Our target was the endoribonuclease YbeY from Actinomycetota, or possibly one domain of it. The site was a stretch of strands flanked by a helix and several loops, where hydrophobic side chains lay among many charged ones, most of them acidic. The binder was a helical miniprotein of 72 residues.

The target had this sequence: MNERTLQRDGVLVEVRDHTRWGANPEAIADLVALVLRGEGVNAAEVGVGLVGEAAMRRLNREQRGVDAATDVLSFPLEEPGEWESPLRSEPGVADLAAQEPPRLLGDVVLCPRQAVRQAMAEGTPPAFEVALLLAHGLLHLLGWEHQEWPGPMALRQGELLSGFDWTRLAGA

And this was the starting design: SHAIFRFLVRSAYEYLRRKLARTSPTRPPTAEERAALAAAEEVLGIDEDSPEVPERLITTGKALRRLALARR

Folding the sequences together gives this model.
């Protein structure tokens, strides 16, 4: 079991990996910060858990009433409308000087084995699928909803990931 | 191990505590909120990796999240 606490500017990322997939926690933290910054969030705490299928099945049953493993679950702790700041914060001197208290956005829990199965079925790299699922879970923490599918959320995931080296996610 | 379940409870526990600190001068903690915090403190203090601990962690985590989201 690997647990890391990582800081990227104002973003604190707790990574807890319970799998043998060999996730790179530095890359996870970089991706979290990238997504949050792209959404205008400059100070936050986010948890990322990686679990096996049995644990994910239990979480999915309790969270959604579905007794099956799934690829990603989000556990939000703030309602999207609770903070007074705009969704996109103005970066700059004020962020450096103000030391805004971090927002406890919640947790994203991934099942890399489910991501690998999806990647194999679609002919895509497993690490890329994990990057997509993490971005997806983070957008849910920020208040994005599936009913905006198939357009805005999927497009936003792609925009945020452009330029990110997802090959870093699976072990160095 | 039960580490992911503990992780999720700790997150919800800390959030409810912070939300109570922000709002309790005008709205004191309810009996439900106090009970959920106490249950979280108890189950997080259990070191043993016993079968019933995950169920307690899940139940406690759900209560904490529900109460935190309901408190305005």
């Amino acid at each position: 079991m690997n647990e890391r606490t990582l800081q990227r500017d104002g973003v604190l990322v707790e990574v807890r990996d319970h799998t043998r997939w060999g996730a790179n926690p530095e890359a996870i933290a970089d991706l979290v910060a990238l997504v949050l910054r792209g959404e205008g969030v400059n100070a936050a705490e986010v948890g990322v858990g990686l679990v096996g299928e049995a644990a994910m099945r239990r979480l999915n049953r309790e969270q959604r009433g579905v007794d099956a493993a799934t690829d990603v679950l989000s556990f939000p702790l703030e309602e999207p409308g609770e903070w007074e700041s705009p969704l996109r914060s103005e970066p700059g001197v004020a962020d450096l000087a103000a030391q805004e208290p971090p927002r406890l956005l919640g947790d994203v829990v991934l099942c890399p084995r489910q991501a690998v199965r999806q990647a194999m079925a679609e002919g895509t790299p497993p690490a890329f699928e994990v990057a997509l699922l993490l971005a997806h879970g983070l957008l849910h923490l920020l208040g994005w909803e599936h009913q905006e599918w198939p357009g805005p959320m999927a497009l936003r995931q792609g925009e945020l990931l452009s330029g990110f080296d997802w090959t870093r996610l699976a072990g160095a | 191990s039960h580490a992911i379940f503990r992780f999720l409870v700790r997150s919800a526990y800390e959030y409810l505590r912070r939300k109570l600190a922000r709002t309790s001068p005008t709205r004191p903690p309810t009996a439900e909120e106090r009970a959920a915090l106490a249950a979280a403190e108890e189950v997080l203090g259990i070191d043993e990796d016993s079968p019933e601990v995950p169920e307690r962690l899940i139940t406690t985590g759900k209560a904490l999240r529900r109460l935190a989201l309901a408190r305005r």

Nothing here was measured: the structures were predicted, and every effect on binding came from a model's assessment of the interface.

At the start, the binder's first helix laid Ile4, Phe5, Phe7 and Leu8 against the site, followed by Ser11, Tyr15, Arg18 and Lys19. Its third helix added Ile58, Lys62, Arg65 and Leu69. Each round compared a variant with the working design, meaning the best one so far.

Round one tried Ser11Tyr, and the modelled interface deteriorated. The binder's serine had made a hydrogen bond to Asp107, on a strand of the target. With tyrosine, the binder could not be placed reliably, so there were no new contacts to read. A rigid, uncharged ring may have been a poor match for this acidic spot.

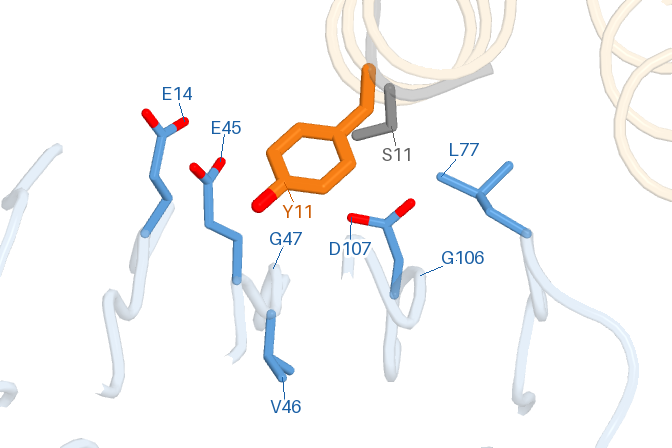
Ser11Tyr is shown near target Glu14, Glu45 and Asp107, with the old side chain gray, the new one orange and the target's residues blue. Throughout, dashed lines are the polar contacts of just the one model drawn; the text counts only contacts that most of the models share.

In round two, Ile4Asp was predicted to weaken binding. Near the beginning of the first helix, the isoleucine had rested against target Val51 and Val109, whereas the aspartate variant had no dependable position. Burying a carboxylate among valines takes away its water without offering a partner, which was the likely difficulty.

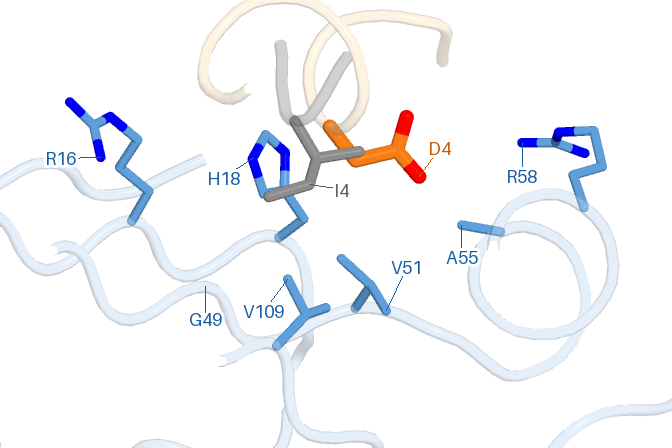
Ile4Asp is shown with target His18, Val51 and Val109.

Round three combined Leu8Lys + Arg18Phe + Ile58Gln, and predicted affinity decreased. Binder Leu8 had lain against target Phe75 and Asp107, Arg18 had paired with target Glu45 and touched Leu104, and Ile58 had met target Glu62. The new arrangement was uncertain. A charge in place of the packed leucine was one plausible cause, but the replacements could not be judged separately.

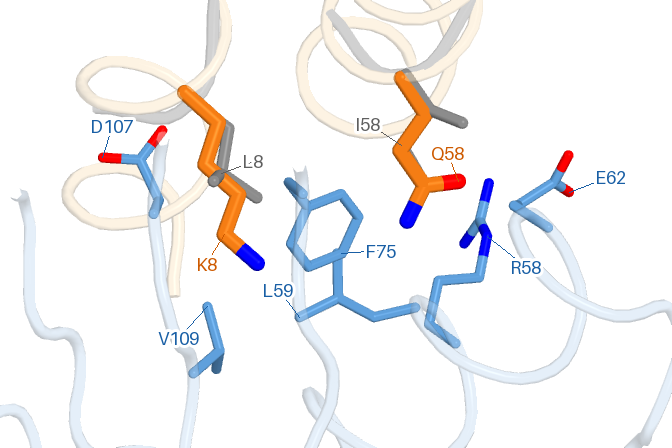
Leu8Lys and Ile58Gln are laid onto the earlier design's pose, near target Glu62, Phe75 and Asp107.

With Arg65Ala, in round four, the modelled interface deteriorated. From the third helix, the arginine had stretched across target Phe75 and Leu77, and the alanine variant gave no trustworthy complex. Arginine offers a run of carbon atoms as well as a charge, and a lone methyl group was probably too short to reach the same surface.

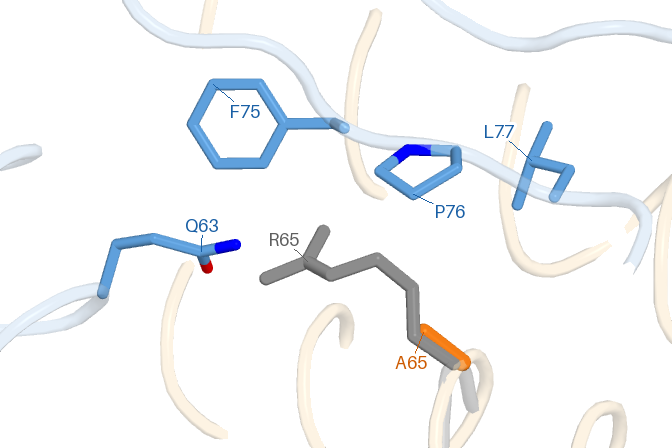
Arg65Ala is overlaid on the earlier design's pose, beside target Phe75, Pro76 and Leu77.

Round five brought Tyr15Leu, which was predicted to weaken binding. The tyrosine had touched target Leu77, Glu78 and Leu104 and made a hydrogen bond to the backbone of Leu77. With leucine, the binder's placement became doubtful. Its branched shape may have fitted these loops poorly, though the contacts did not settle the reason.

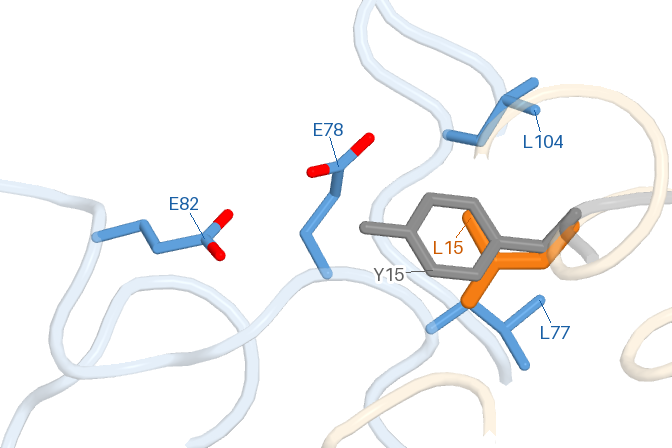
Tyr15Leu is shown among target Leu77, Glu78, Glu82 and Leu104.

Leu8Met + Arg18Val + Lys19His came in round six, and predicted affinity decreased. These replacements altered the side chain lying on target Phe75 and removed the residues that had formed salt bridges with target Glu45 and Glu82. No reliable binding arrangement emerged. Changed packing, reduced positive charge or both could have been responsible.

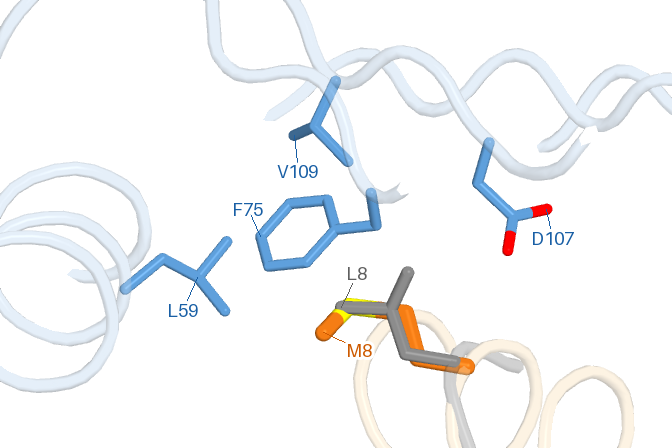
Leu8Met is laid onto the earlier design's pose, near target Leu59, Phe75, Asp107 and Val109.

Round seven tried Ser11Arg, and the modelled interface improved greatly. Where serine had offered a hydrogen bond to target Asp107, arginine formed salt bridges with both Asp107 and Glu14 of the target and lay along its Val46 and Gly47. Binder Arg10 also paired with target Glu14, while binder Tyr15 lost its backbone hydrogen bond.

Recall that tyrosine had been tried here too, so bulk alone was an unlikely explanation. The acidic patch seemed to suit a long, flexible side chain with a positive tip. Ser11Arg became part of the working design.

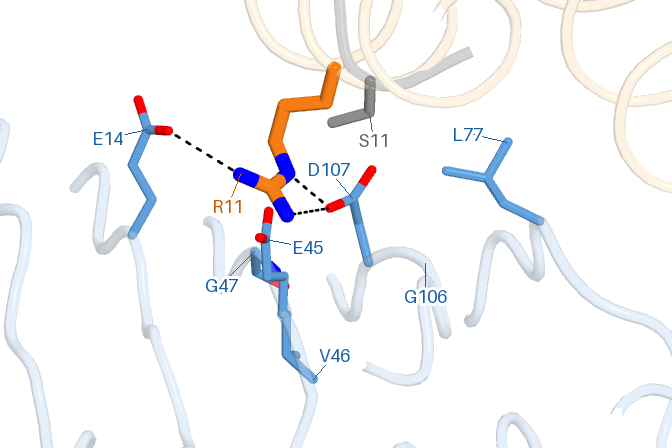
Ser11Arg is shown with target Glu14, Val46, Gly47 and Asp107.

In round eight, Arg10Ile decreased predicted affinity. The arginine's salt bridge to target Glu14 disappeared, and isoleucine found no lasting contact. Next door, binder Arg11 also lost its bridge to that glutamate. A hydrophobic, branched residue may have been ill suited to the edge of the acidic patch.

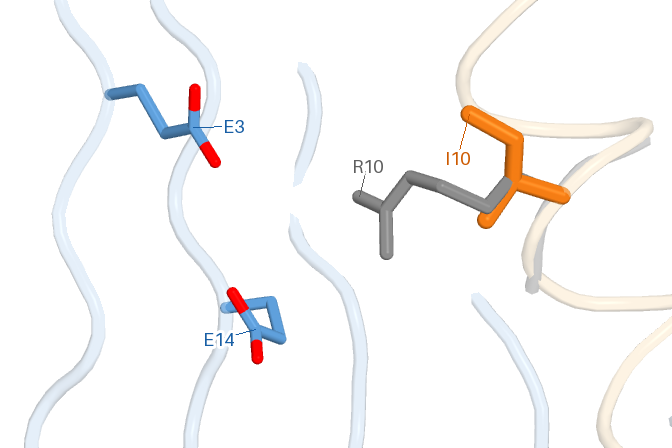
Arg10Ile is shown near target Glu3 and Glu14.

Round nine put Arg10Lys at the same position, and predicted affinity was essentially unchanged. Lysine also lacked a steady partner, and the same bridges to target Glu14 were lost, so those bridges alone could not explain the isoleucine result. Perhaps a flexible, positive side chain in the neighborhood was enough. The working design kept Arg10.

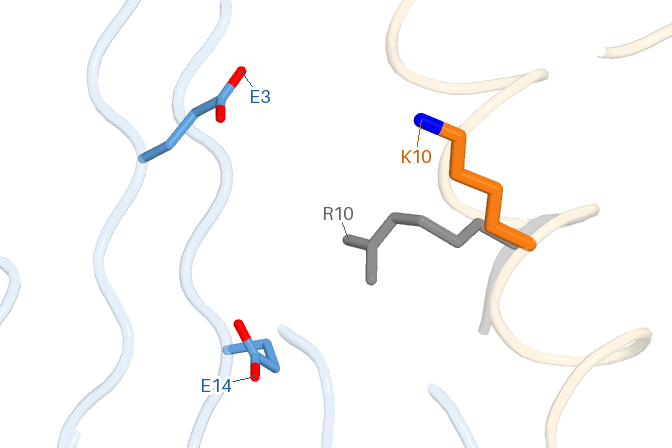
Arg10Lys is shown near target Glu3 and Glu14.

Round ten combined Ile4Trp + Arg22Leu + Ala68Trp, and the modelled interface deteriorated sharply. Binder Ile4 had nestled among target Val51, Leu59 and Val109, while Arg22 and Ala68 had only grazed target Trp83 and Leu77, respectively. The variant could not be positioned with confidence. Tryptophan may have overfilled the space around position 4, although either accompanying replacement could have contributed.

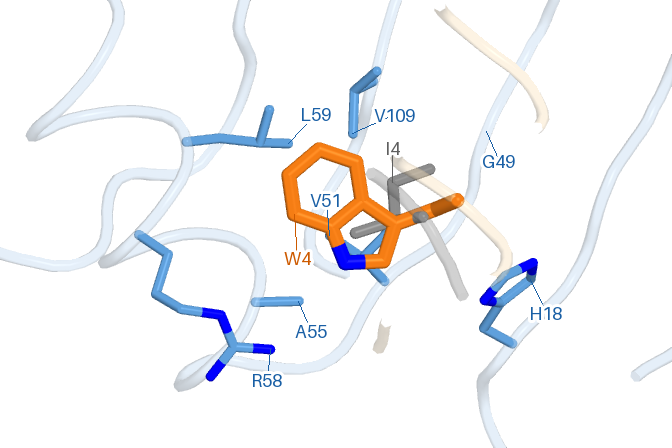
Ile4Trp is shown among target Val51, Leu59 and Val109.

In round eleven, Glu14Arg on the binder left the modelled interface about as good as before. The original glutamate, in the first helix, had no regular partner. Arginine formed a salt bridge with the target's own Glu14, but binder Arg10 now sat close to the like charge of target Arg16. Those effects may have cancelled, and the replacement was not kept.

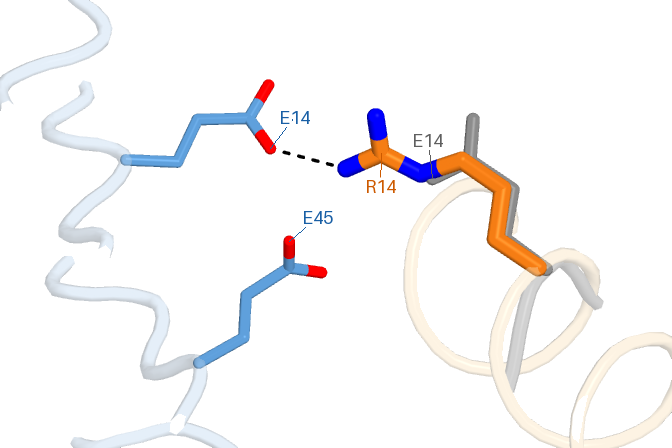
The binder's Glu14Arg is shown with the target's Glu14 and Glu45.

Arg72Tyr, in round twelve, made no appreciable difference to predicted binding. This position lay in the loop at the binder's very end, where neither side chain held a contact with the target. Its chemistry presumably mattered little for that reason, and Arg72 stayed.

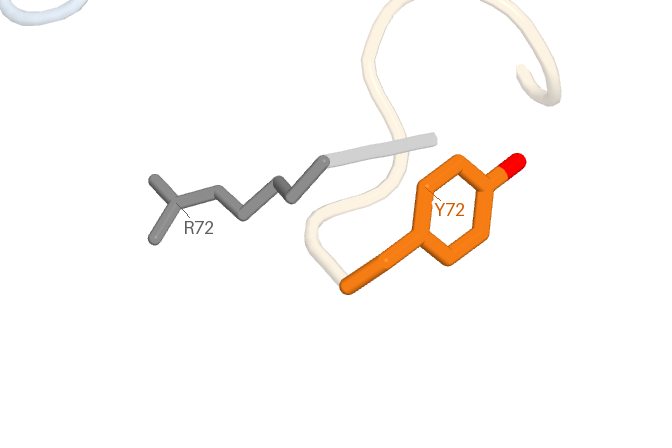
Arg72Tyr is shown with the old binder laid onto the new pose and no target residue near enough to draw.

Round thirteen introduced Ala68Tyr, which was predicted to weaken binding. Alanine had only brushed target Leu77, whereas tyrosine pressed against Leu77 and Glu78 and made a hydrogen bond to the latter. Meanwhile its neighbor on the third helix, Leu69, lost contact with target Glu78 and Glu79. The ring apparently gained its own contacts at the expense of more useful ones.

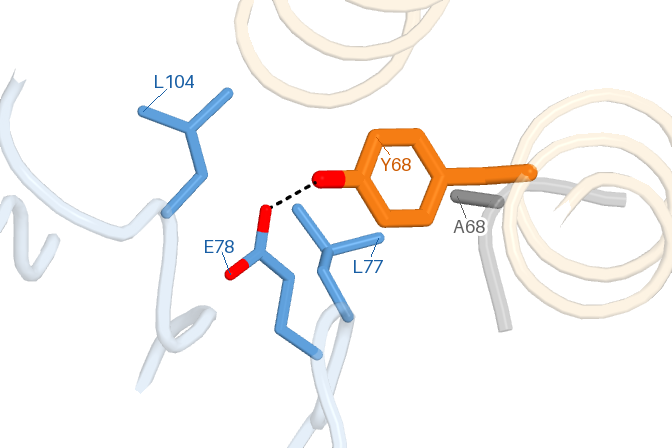
Ala68Tyr is shown beside target Leu77, Glu78 and Leu104.

With Arg65Gln, in round fourteen, predicted affinity held about level. Glutamine gave up the contact with target Phe75, stayed against Leu77 and added a hydrogen bond to the backbone of Pro76. Taken with the earlier alanine, this suggested that reaching the target's loop mattered more here than carrying a charge. The working design retained arginine.

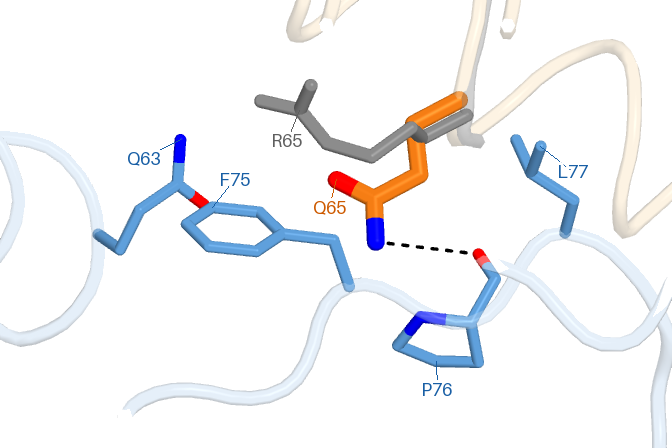
Arg65Gln is shown beside target Phe75, Pro76 and Leu77.

Round fifteen tried Tyr15Ser, and the modelled interface improved. Serine touched target Leu77 and Leu104, just as tyrosine had. Elsewhere, binder Ile4 reached target His18 and binder Glu14 reached target Leu104, while binder Lys19 lost its bridge to target Glu82.

These contacts gave no clear explanation, though a small residue may have let the helix settle more comfortably. Remember that leucine had been tested before Arg11 arrived, when tyrosine still held its hydrogen bond, so the two replacements met different surroundings. Tyr15Ser was carried forward.

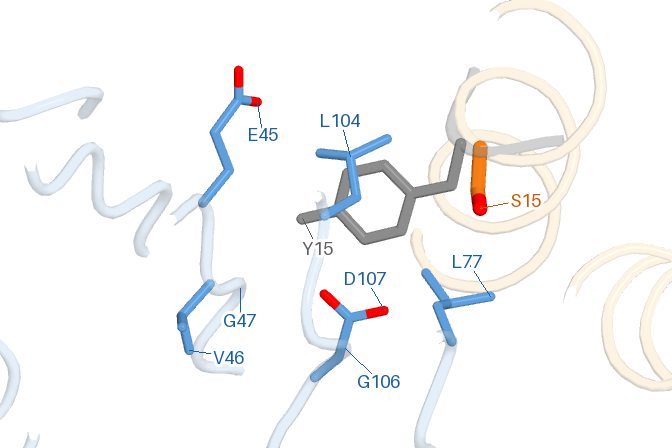
Tyr15Ser is shown with target Glu45, Leu77, Leu104 and Asp107.

Round sixteen combined Arg18Gly + Pro54Leu + Ala68Thr, and predicted affinity increased. Glycine gave up the arginine's contacts with target Glu45 and Leu104, and binder Arg11 now lay against that glutamate. In the third helix, Leu54 only skimmed target Arg58, as proline had, while Thr68 made fuller contact with target Leu77.

Removing Arg18 may have made room for Arg11, and threonine may have filled a gap too small for tyrosine. No replacement was tested alone, so none could take the credit, and all three entered the working design.

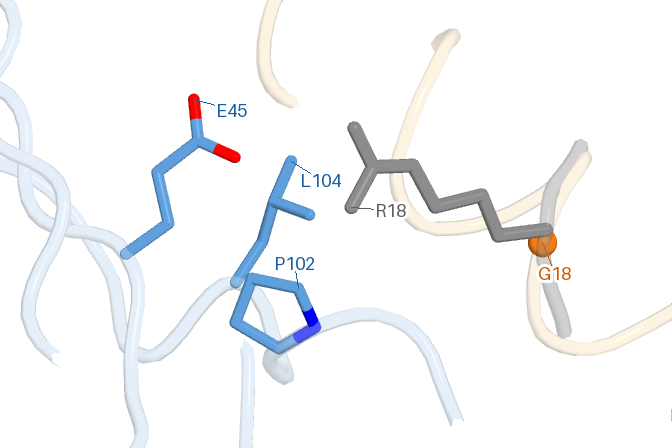
Arg18Gly is shown near target Glu45, Pro102 and Leu104.

Round seventeen returned to Arg10Lys in this new setting, and predicted binding stayed much the same. Arginine had paired with target Glu14 while sitting near the positive target Arg16. Lysine did neither, and binder Arg11 again lost its bridge to that glutamate. As before, keeping the charge seemed sufficient, and Arg10 remained.

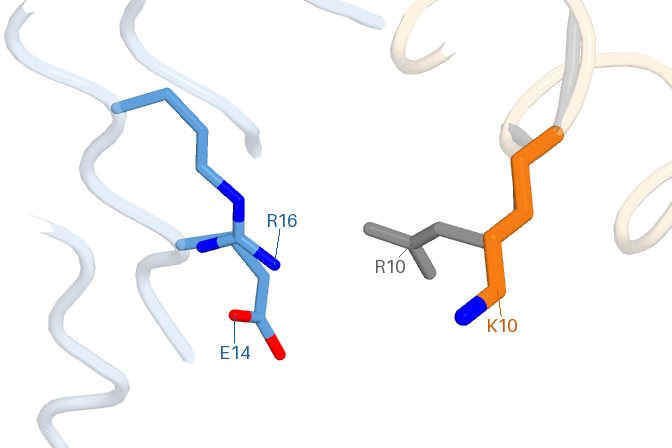
Arg10Lys is shown with target Glu14 and Arg16.

The best design overall was therefore the one from round sixteen, carrying Ser11Arg + Tyr15Ser + Arg18Gly + Pro54Leu + Ala68Thr. Its interface was predicted with confidence and was greatly improved over the modelled starting interface.

Its sequence was: SHAIFRFLVRRAYESLRGKLARTSPTRPPTAEERAALAAAEEVLGIDEDSPEVLERLITTGKALRRLTLARR

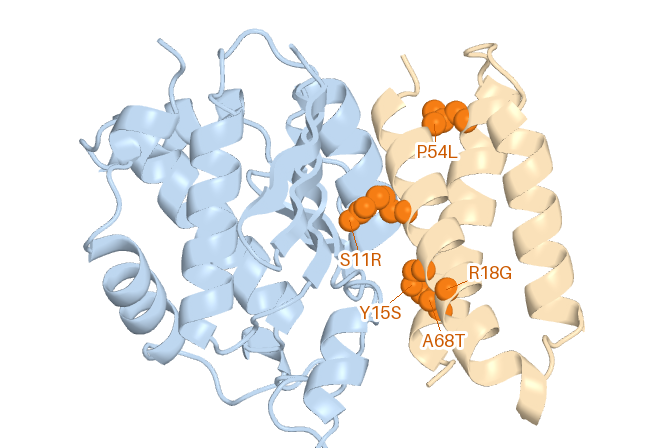
The whole final complex is shown with the target pale blue, the binder pale orange and the side chains that differ from the start as orange spheres.

So what did this target want from a binder? The predictions favored, most clearly, arginine at binder position 11, which ended up bridging target Glu14, Glu45 and Asp107, with arginine or lysine beside it at position 10. They also favored keeping the first helix's hydrophobic face, with Ile4 among target Val51, Leu59 and Val109, and Leu8 on target Phe75. Binder Phe5 and Phe7 completed that face but were never varied, and Leu8 changed only alongside other residues.

Around target Leu77, the predictions favored a small serine at binder position 15 once Arg11 was present, a long polar side chain such as arginine or glutamine at 65, and a compact residue at 68 that left Leu69 in contact. The choices to avoid, on this computed evidence, were a negative charge and possibly great bulk at position 4, a branched hydrophobic residue at 10 and perhaps at 15, alanine at 65, and a large aromatic ring at 11 or 68.